Designing a minibinder against a plant MATH domain-containing protein

The target is a MATH domain-containing protein from the Brassicaceae, and the sequence used here may be only one of its domains. The binding site is a mostly helical surface near the start of that sequence, made up of both hydrophobic and charged side chains.

Target sequence: MEFVSRLFEKHPEVALEFRSKNPHLRTGYINVLLRLTQKLGKSPQELSNDELSDAGVALTYMADAGFDMGWLDKILEEVKEKKKKEEACLARLQEMKEQLKPLKQKCLELEAQVDKEKAELLEARAPHSFDQYLSS

Starting binder, 75 residues: SIEEIEEKIRIAEENLSDFQADYAYYARRLRRLRRRRHSHDDEEEIENIEELLEFLKILIKTTRILIARLKAQLN

The two are predicted to dock like this:
Amino acid sequence: MEFVSRLFEKHPEVALEFRSKNPHLRTGYINVLLRLTQKLGKSPQELSNDELSDAGVALTYMADAGFDMGWLDKILEEVKEKKKKEEACLARLQEMKEQLKPLKQKCLELEAQVDKEKAELLEARAPHSFDQYLSS
Amino acid sequence: SIEEIEEKIRIAEENLSDFQADYAYYARRLRRLRRRRHSHDDEEEIENIEELLEFLKILIKTTRILIARLKAQLN
């Protein structure tokens, strides 16, 4: 509720042009406004693309009723942009991980070859056993 | 203009009255639900009304600020 309070202190005119004599309709719009502002206070990672679409519909619904929603529309667009950048970054990371897999496999194969050659070198340098020549 | 500012004050004062009436209505409803509290459905409704009342306090407060600012513009 602190986020909501600070938000409406910045935008005290939000409901100025909205008028309804029907108390139930009025509180219906007020609840939509509350839920919309609470939703937009979440981090972009906590909001699904479906939730962002629903928020856009609610924003249009509120604007059509006379609420001043331009400032909230800006917030929604910023959240959408951040989410798009996050998704692009995750896609690039996944692609880089897939490119890295065969390179890691090649490194393991080459390391096995190095180990094999080291073992053969050690065997070639091992002190010669004359037992083979003396056993006859 | 002065006329535009005066009209905005009139509208804001009507909005304030409406929000205050809504607050009173839901405050009465909340008291009734708390006396009856016997189910999970009642508990959820109580929480929703508590949030609505808190939000109505915010709207009342900001509407008063708006009225004060508009009246200052007439001076």

Two binder helices meet this site. Helix 1 runs past target L16, R19, R26 and T27, while helix 2 covers target V4, F8, P12, L33 and L34, and both reach target I30. All structures and binding outcomes here are computed predictions, not measurements. Each trial alters the working design, meaning the best binder so far, and every change is a change to the binder.

Trial 1 applies D22Q/E54L/F55W to the starting binder. There is reason to expect that these changes make binding much weaker. Originally, binder D22 forms a salt bridge with target R26, binder E54 rests against target M1, and binder F55 sits among target V4, F8, I30, L33 and L34. The variant cannot be placed reliably on the target, so its contacts are unknown. Tryptophan may be too bulky for that pocket, and glutamine gives up a charge, but no one change can be blamed. The starting binder remains the working design.

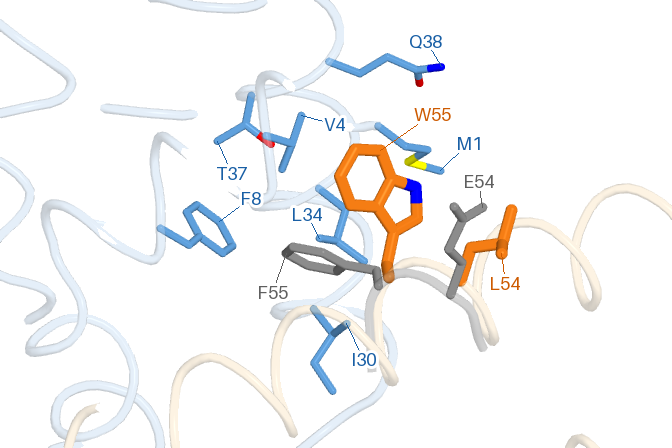
Binder F55W and E54L near target M1, V4, F8, I30 and L34, with old side chains in gray, new ones in orange and target residues in blue. Only one of the repeated predictions is pictured each time, with dashes for its possible hydrogen bonds; a bond that most other predictions lack is treated as absent in the text.

Trial 2 puts F55I/T62M on the binder, and predicted binding is about level with the working design. The smaller I55 keeps target L33 and L34 but no longer reaches V4, F8 or I30. Binder M62 lies against target F8 and P12, as threonine does, though it loses target E9. On helix 1, binder D18 switches its salt bridge from target R26 to K21. Gains and losses may cancel, and the pair is not kept.

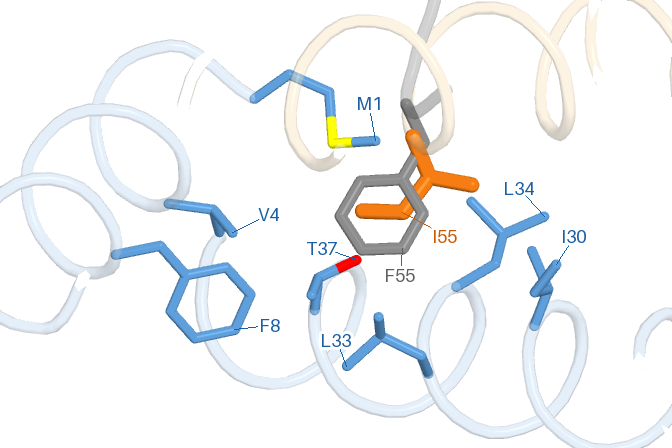
Binder F55I with target V4, F8, I30, L33 and L34.

In trial 3, owing to F19E/N48Y, the complex is predicted to weaken. Binder F19 on helix 1 leans on target I30, whereas glutamate finds no lasting partner. Binder position 48 stays peripheral, grazing target R35 before and N31 after. Replacing a hydrophobic ring with a charge is the likelier cause, and the salt bridge from binder D18 to target R26 also disappears. Both changes are discarded.

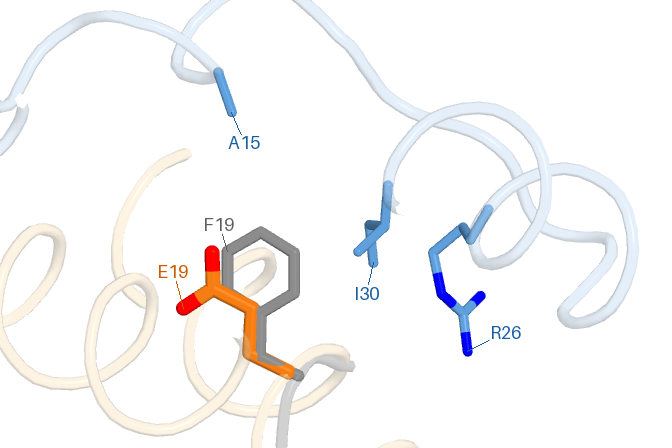
Binder F19E with target A15, R26 and I30.

Trial 4 makes L56F/L59N on helix 2, and there is reason to expect far weaker binding. Binder L59 normally presses against target I30, which binder L56 only brushes. The variant has no dependable bound structure to inspect. A polar asparagine may be costly to bury beside target I30, or the added ring may crowd the interface. The working design stands.

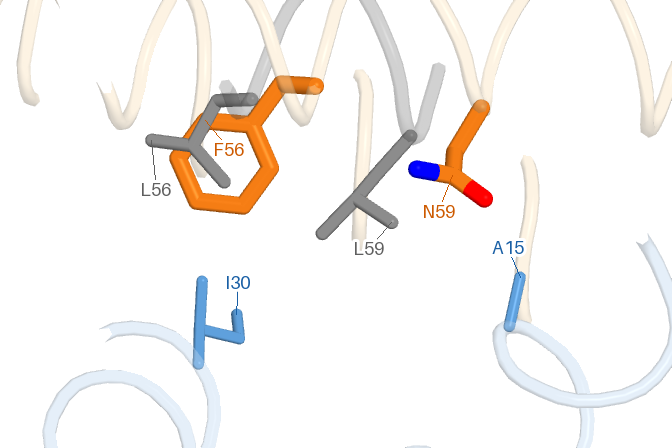
Binder L59N and L56F with target A15 and I30.

With Y25F on the binder in trial 5, predicted binding is essentially flat. The helix 1 tyrosine only skims target H24, and phenylalanine makes no persistent contact. The hydroxyl group appears to contribute little at this edge of the interface, and the change is not adopted.

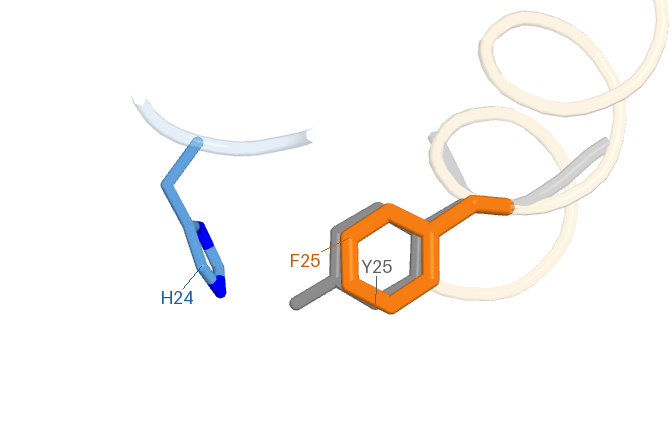
Binder Y25F with target H24.

In trial 6, with I11S/E51W, the complex is predicted to hold about as well as before. Binder I11 lies against target L16, which the shorter serine hardly reaches. Binder position 51 exchanges a salt bridge with target R35 for tryptophan packing against target M1. Either the new packing offsets the losses or the original contacts matter little. Neither change is carried forward.

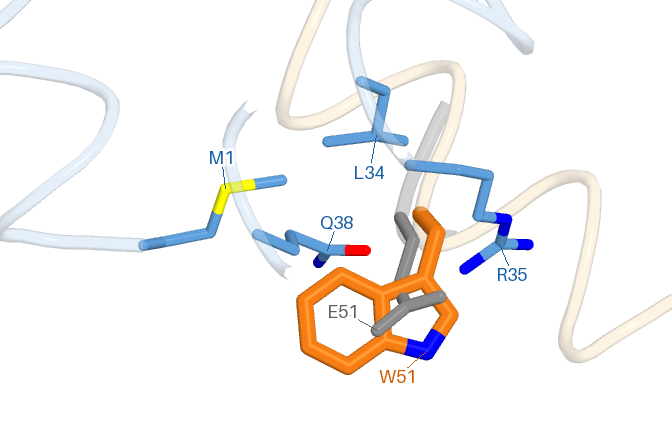
Binder E51W with target M1, L34, R35 and Q38.

Trial 7 makes I11K alone, and there is reason to expect that it strengthens binding. In place of isoleucine's contact with target L16, the lysine extends along target E17 and R19, forming a salt bridge with E17 and a backbone hydrogen bond with R19. Lysine plausibly suits this spot because its long hydrocarbon stem can pack while its charged tip meets an acidic partner. I11K enters the working design.

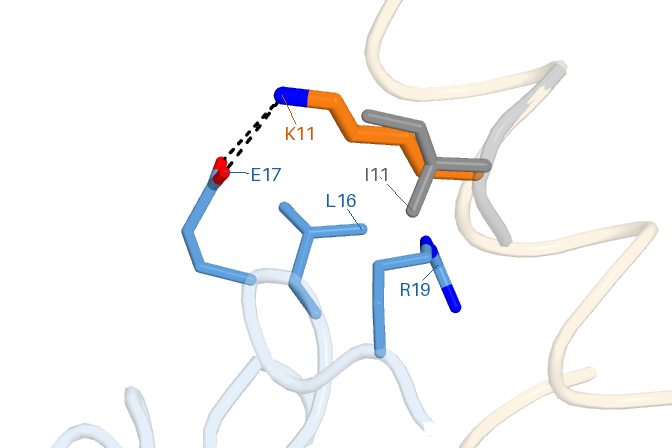
Binder I11K with target L16, E17 and R19.

Trial 8 places E14I on the binder, leaving predicted binding level with the new working design. Binder E14, which by now pairs with target K21, becomes an isoleucine with no regular partner, while binder K11 picks up contact with target L16. The salt bridge seems dispensable, as ion pairs exposed to water often are. The working design retains E14.

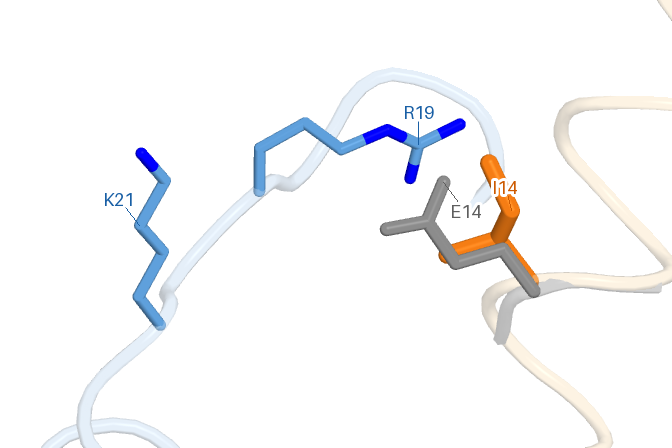
Binder E14I with target R19 and K21.

In trial 9, owing to T62A/R69Q, the modelled complex strengthens. Binder A62 keeps threonine's contacts with target F8 and P12 and drops the one with E9. Binder R69 grazes target E9 and P12, and glutamine grazes only P12. Meanwhile binder I65 comes to rest on target P12. Alanine, being small and favorable to helices, may let helix 2 settle against this patch, although its effect cannot be separated from that of R69Q. Both join I11K in the working design.

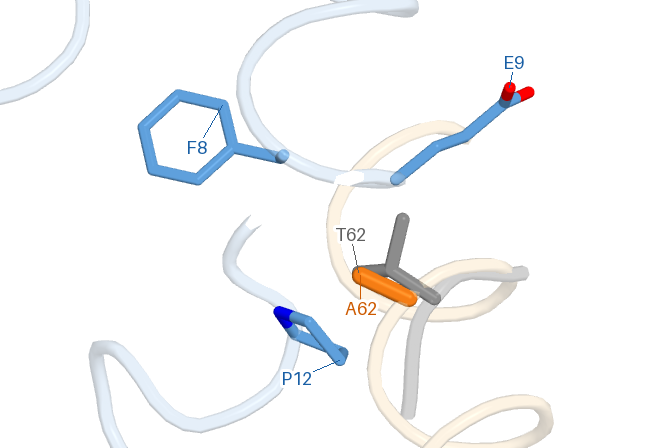
Binder T62A with target F8, E9 and P12.

Trial 10 makes F19G/L56I, and weaker binding is expected. Glycine removes the binder ring that covers target I30, while binder position 56 remains at the fringe of that same residue. A new contact between binder L59 and target F18 apparently does not compensate. As in trial 3, suspicion falls on the loss of binder F19, and glycine may also loosen helix 1. The pair is dropped.

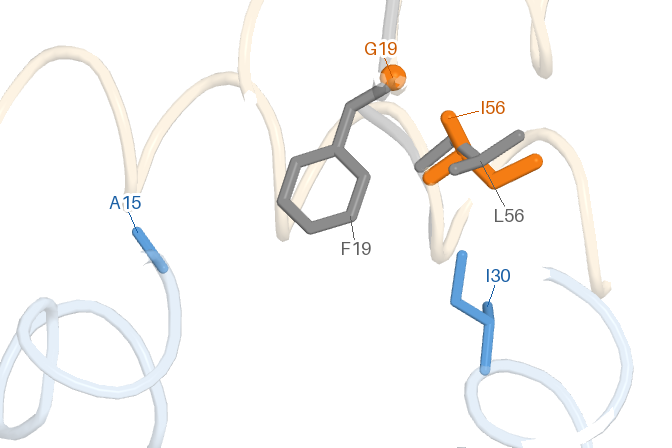
Binder F19G and L56I with target A15 and I30.

With D22Q/E51D on the binder in trial 11, predicted binding falls below that of the working design. Binder position 22 trades its salt bridge with target R26 for packing and a hydrogen bond with target T27. Binder E51 has a salt bridge to target R35 and a hydrogen bond to target Q38, and the shorter aspartate makes neither. Giving up both arginine pairings may explain the decline, though trial 6 suggests that the one with target R35 can be spared or replaced. Neither change is kept.

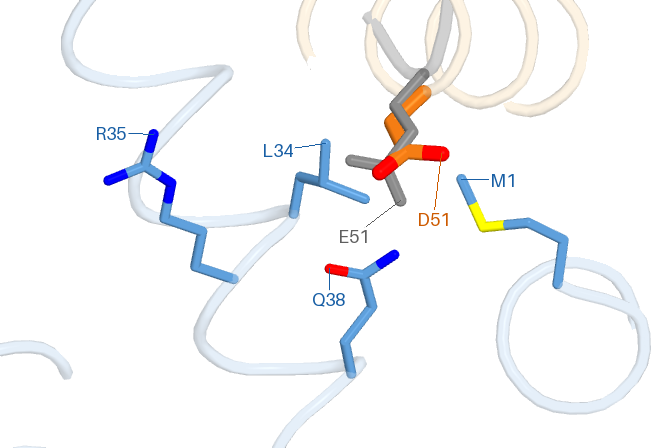
Binder E51D with target M1, L34, R35 and Q38.

In trial 12, owing to K11I/A21E/Y26L on helix 1, the complex is predicted to strengthen. Binder position 11 returns to isoleucine, leaving target E17 for L16. Binder position 21 has no consistent target contact before or after, and binder L26 loses tyrosine's hydrogen bond and most of its packing with target T27. These local contacts do not explain the gain. Elsewhere, binder N15 now lies against target F18 and binder L52 against target I30 and N31, so the helices may seat better as a whole. All three changes are carried forward, which undoes I11K without showing that isoleucine is itself the better residue.

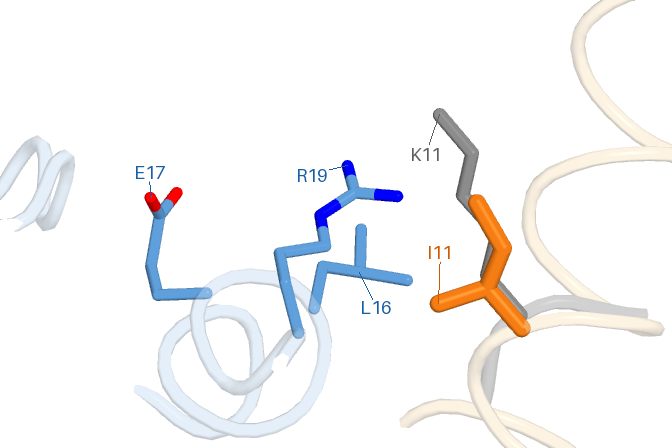
Binder K11I with target L16, E17 and R19.

Trial 13 makes E51D/L66R, and there is reason to expect much weaker binding. This time binder D51 preserves the salt bridge with target R35, which directs attention to position 66. Leucine there contacts target P12, E13 and L16, but arginine loses L16, as do binder K8 and I11. Binder N15 also loses its hydrogen bond to the backbone of target F18. A reasonable inference is that the new charge disrupts the cluster where both helices close around target L16. The changes are rejected.

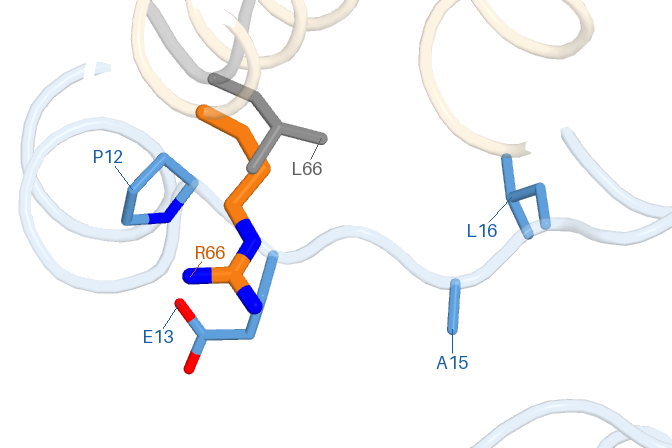
Binder L66R with target P12, E13, A15 and L16.

Trial 14 puts L66I on the binder, and predicted binding is about unchanged. Isoleucine meets target P12, E13 and L16 just as leucine does, suggesting that hydrophobic character matters more here than exact branching. The working design keeps L66.

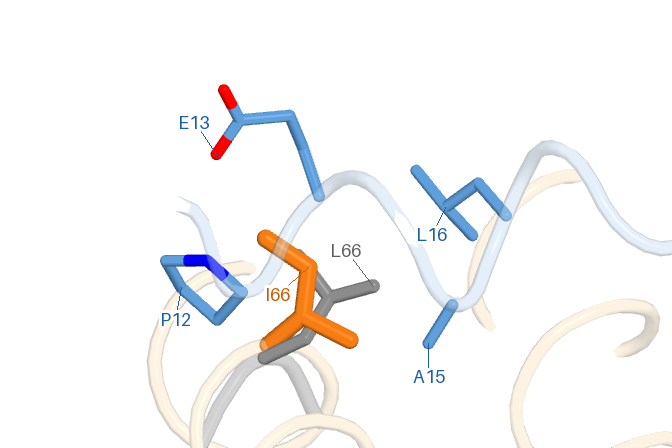
Binder L66I with target P12, E13, A15 and L16.

In trial 15, owing to F55L/A62K, the modelled complex weakens sharply. Binder L55 retains target F8, I30 and L34 but loses V4 and L33. Binder K62 abandons alanine's contacts with target F8 and P12 to pair with target E9. That salt bridge merely replaces the one from binder K61, and binder I65 comes away from target P12. Trial 2 tolerates a smaller residue at 55 alongside a long, neutral one at 62, so lysine's charge is a stronger suspect than its length, though neither change is tested alone. The pair is discarded.

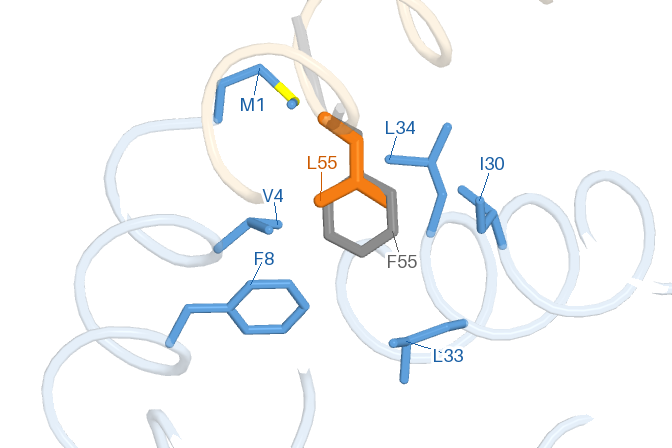
Binder F55L with target V4, F8, I30, L33 and L34.

Trial 16 makes F19L, and there is reason to expect weaker binding. Binder F19 now contacts both target F18 and I30, whereas leucine scarcely reaches I30. Binder N15 also loses its packing against target F18, and new contacts from binder L56 and L59 do not appear to make up the difference. This single change isolates position 19 and suggests that it needs the ring's size and shape as well as its hydrophobicity. The binder keeps F19.

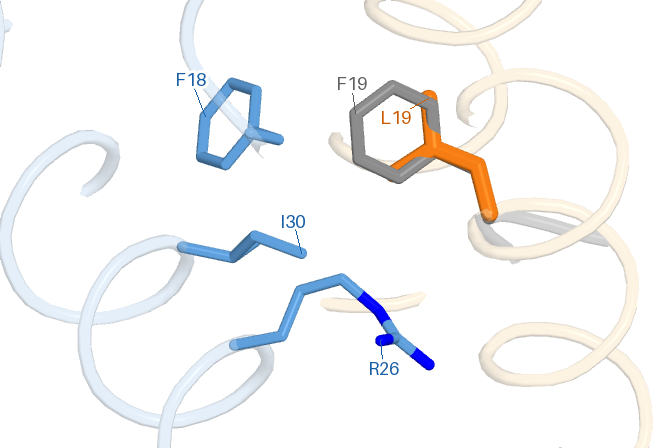
Binder F19L with target F18, R26 and I30.

The best design overall is the one from trial 12. It differs from the starting binder by A21E/Y26L/T62A/R69Q and is predicted to bind far more strongly, with a confidently modelled interface.

Final binder: SIEEIEEKIRIAEENLSDFQEDYAYLARRLRRLRRRRHSHDDEEEIENIEELLEFLKILIKATRILIAQLKAQLN

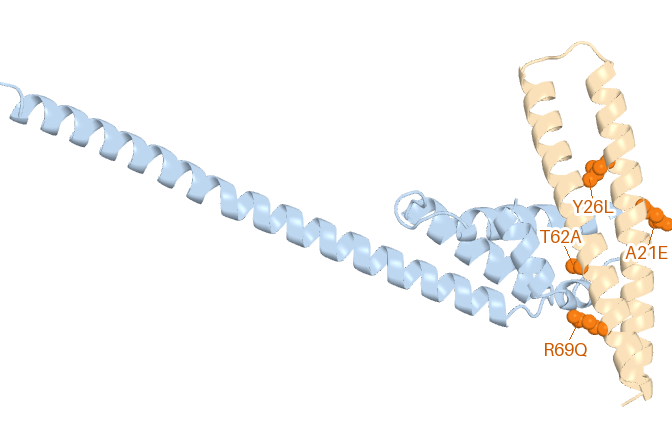
The whole final complex, with the target in pale blue, the binder in pale orange and the side chains that differ from the start as orange spheres.

Against this target, the predictions favor a hydrophobic center shared between two binder helices. Phenylalanine at binder position 19, against target F18 and I30, has the clearest support, since every variant lacking it fares worse. Binder L52, F55 and L59 complete the cover of target I30, and F55 also reaches target V4, F8, L33 and L34. Over target F8 and P12, the predictions favor an uncharged residue at binder position 62, with alanine in the best design and I65 alongside. Binder position 66 suits leucine or isoleucine, enclosing target L16 together with binder K8 and I11.

Around this center, the favored design sets binder D18 and D22 against target R26, binder E51 against target R35 and binder K61 against target E9, while binder N15 hydrogen bonds to the target backbone. Binder positions 11, 14 and 25 are more forgiving. The predictions argue against smaller residues at binder position 19 and, on evidence from combined changes only, against positive charge at 62 or 66, a polar residue at 59, tryptophan at 55 and removal of the charge at 22.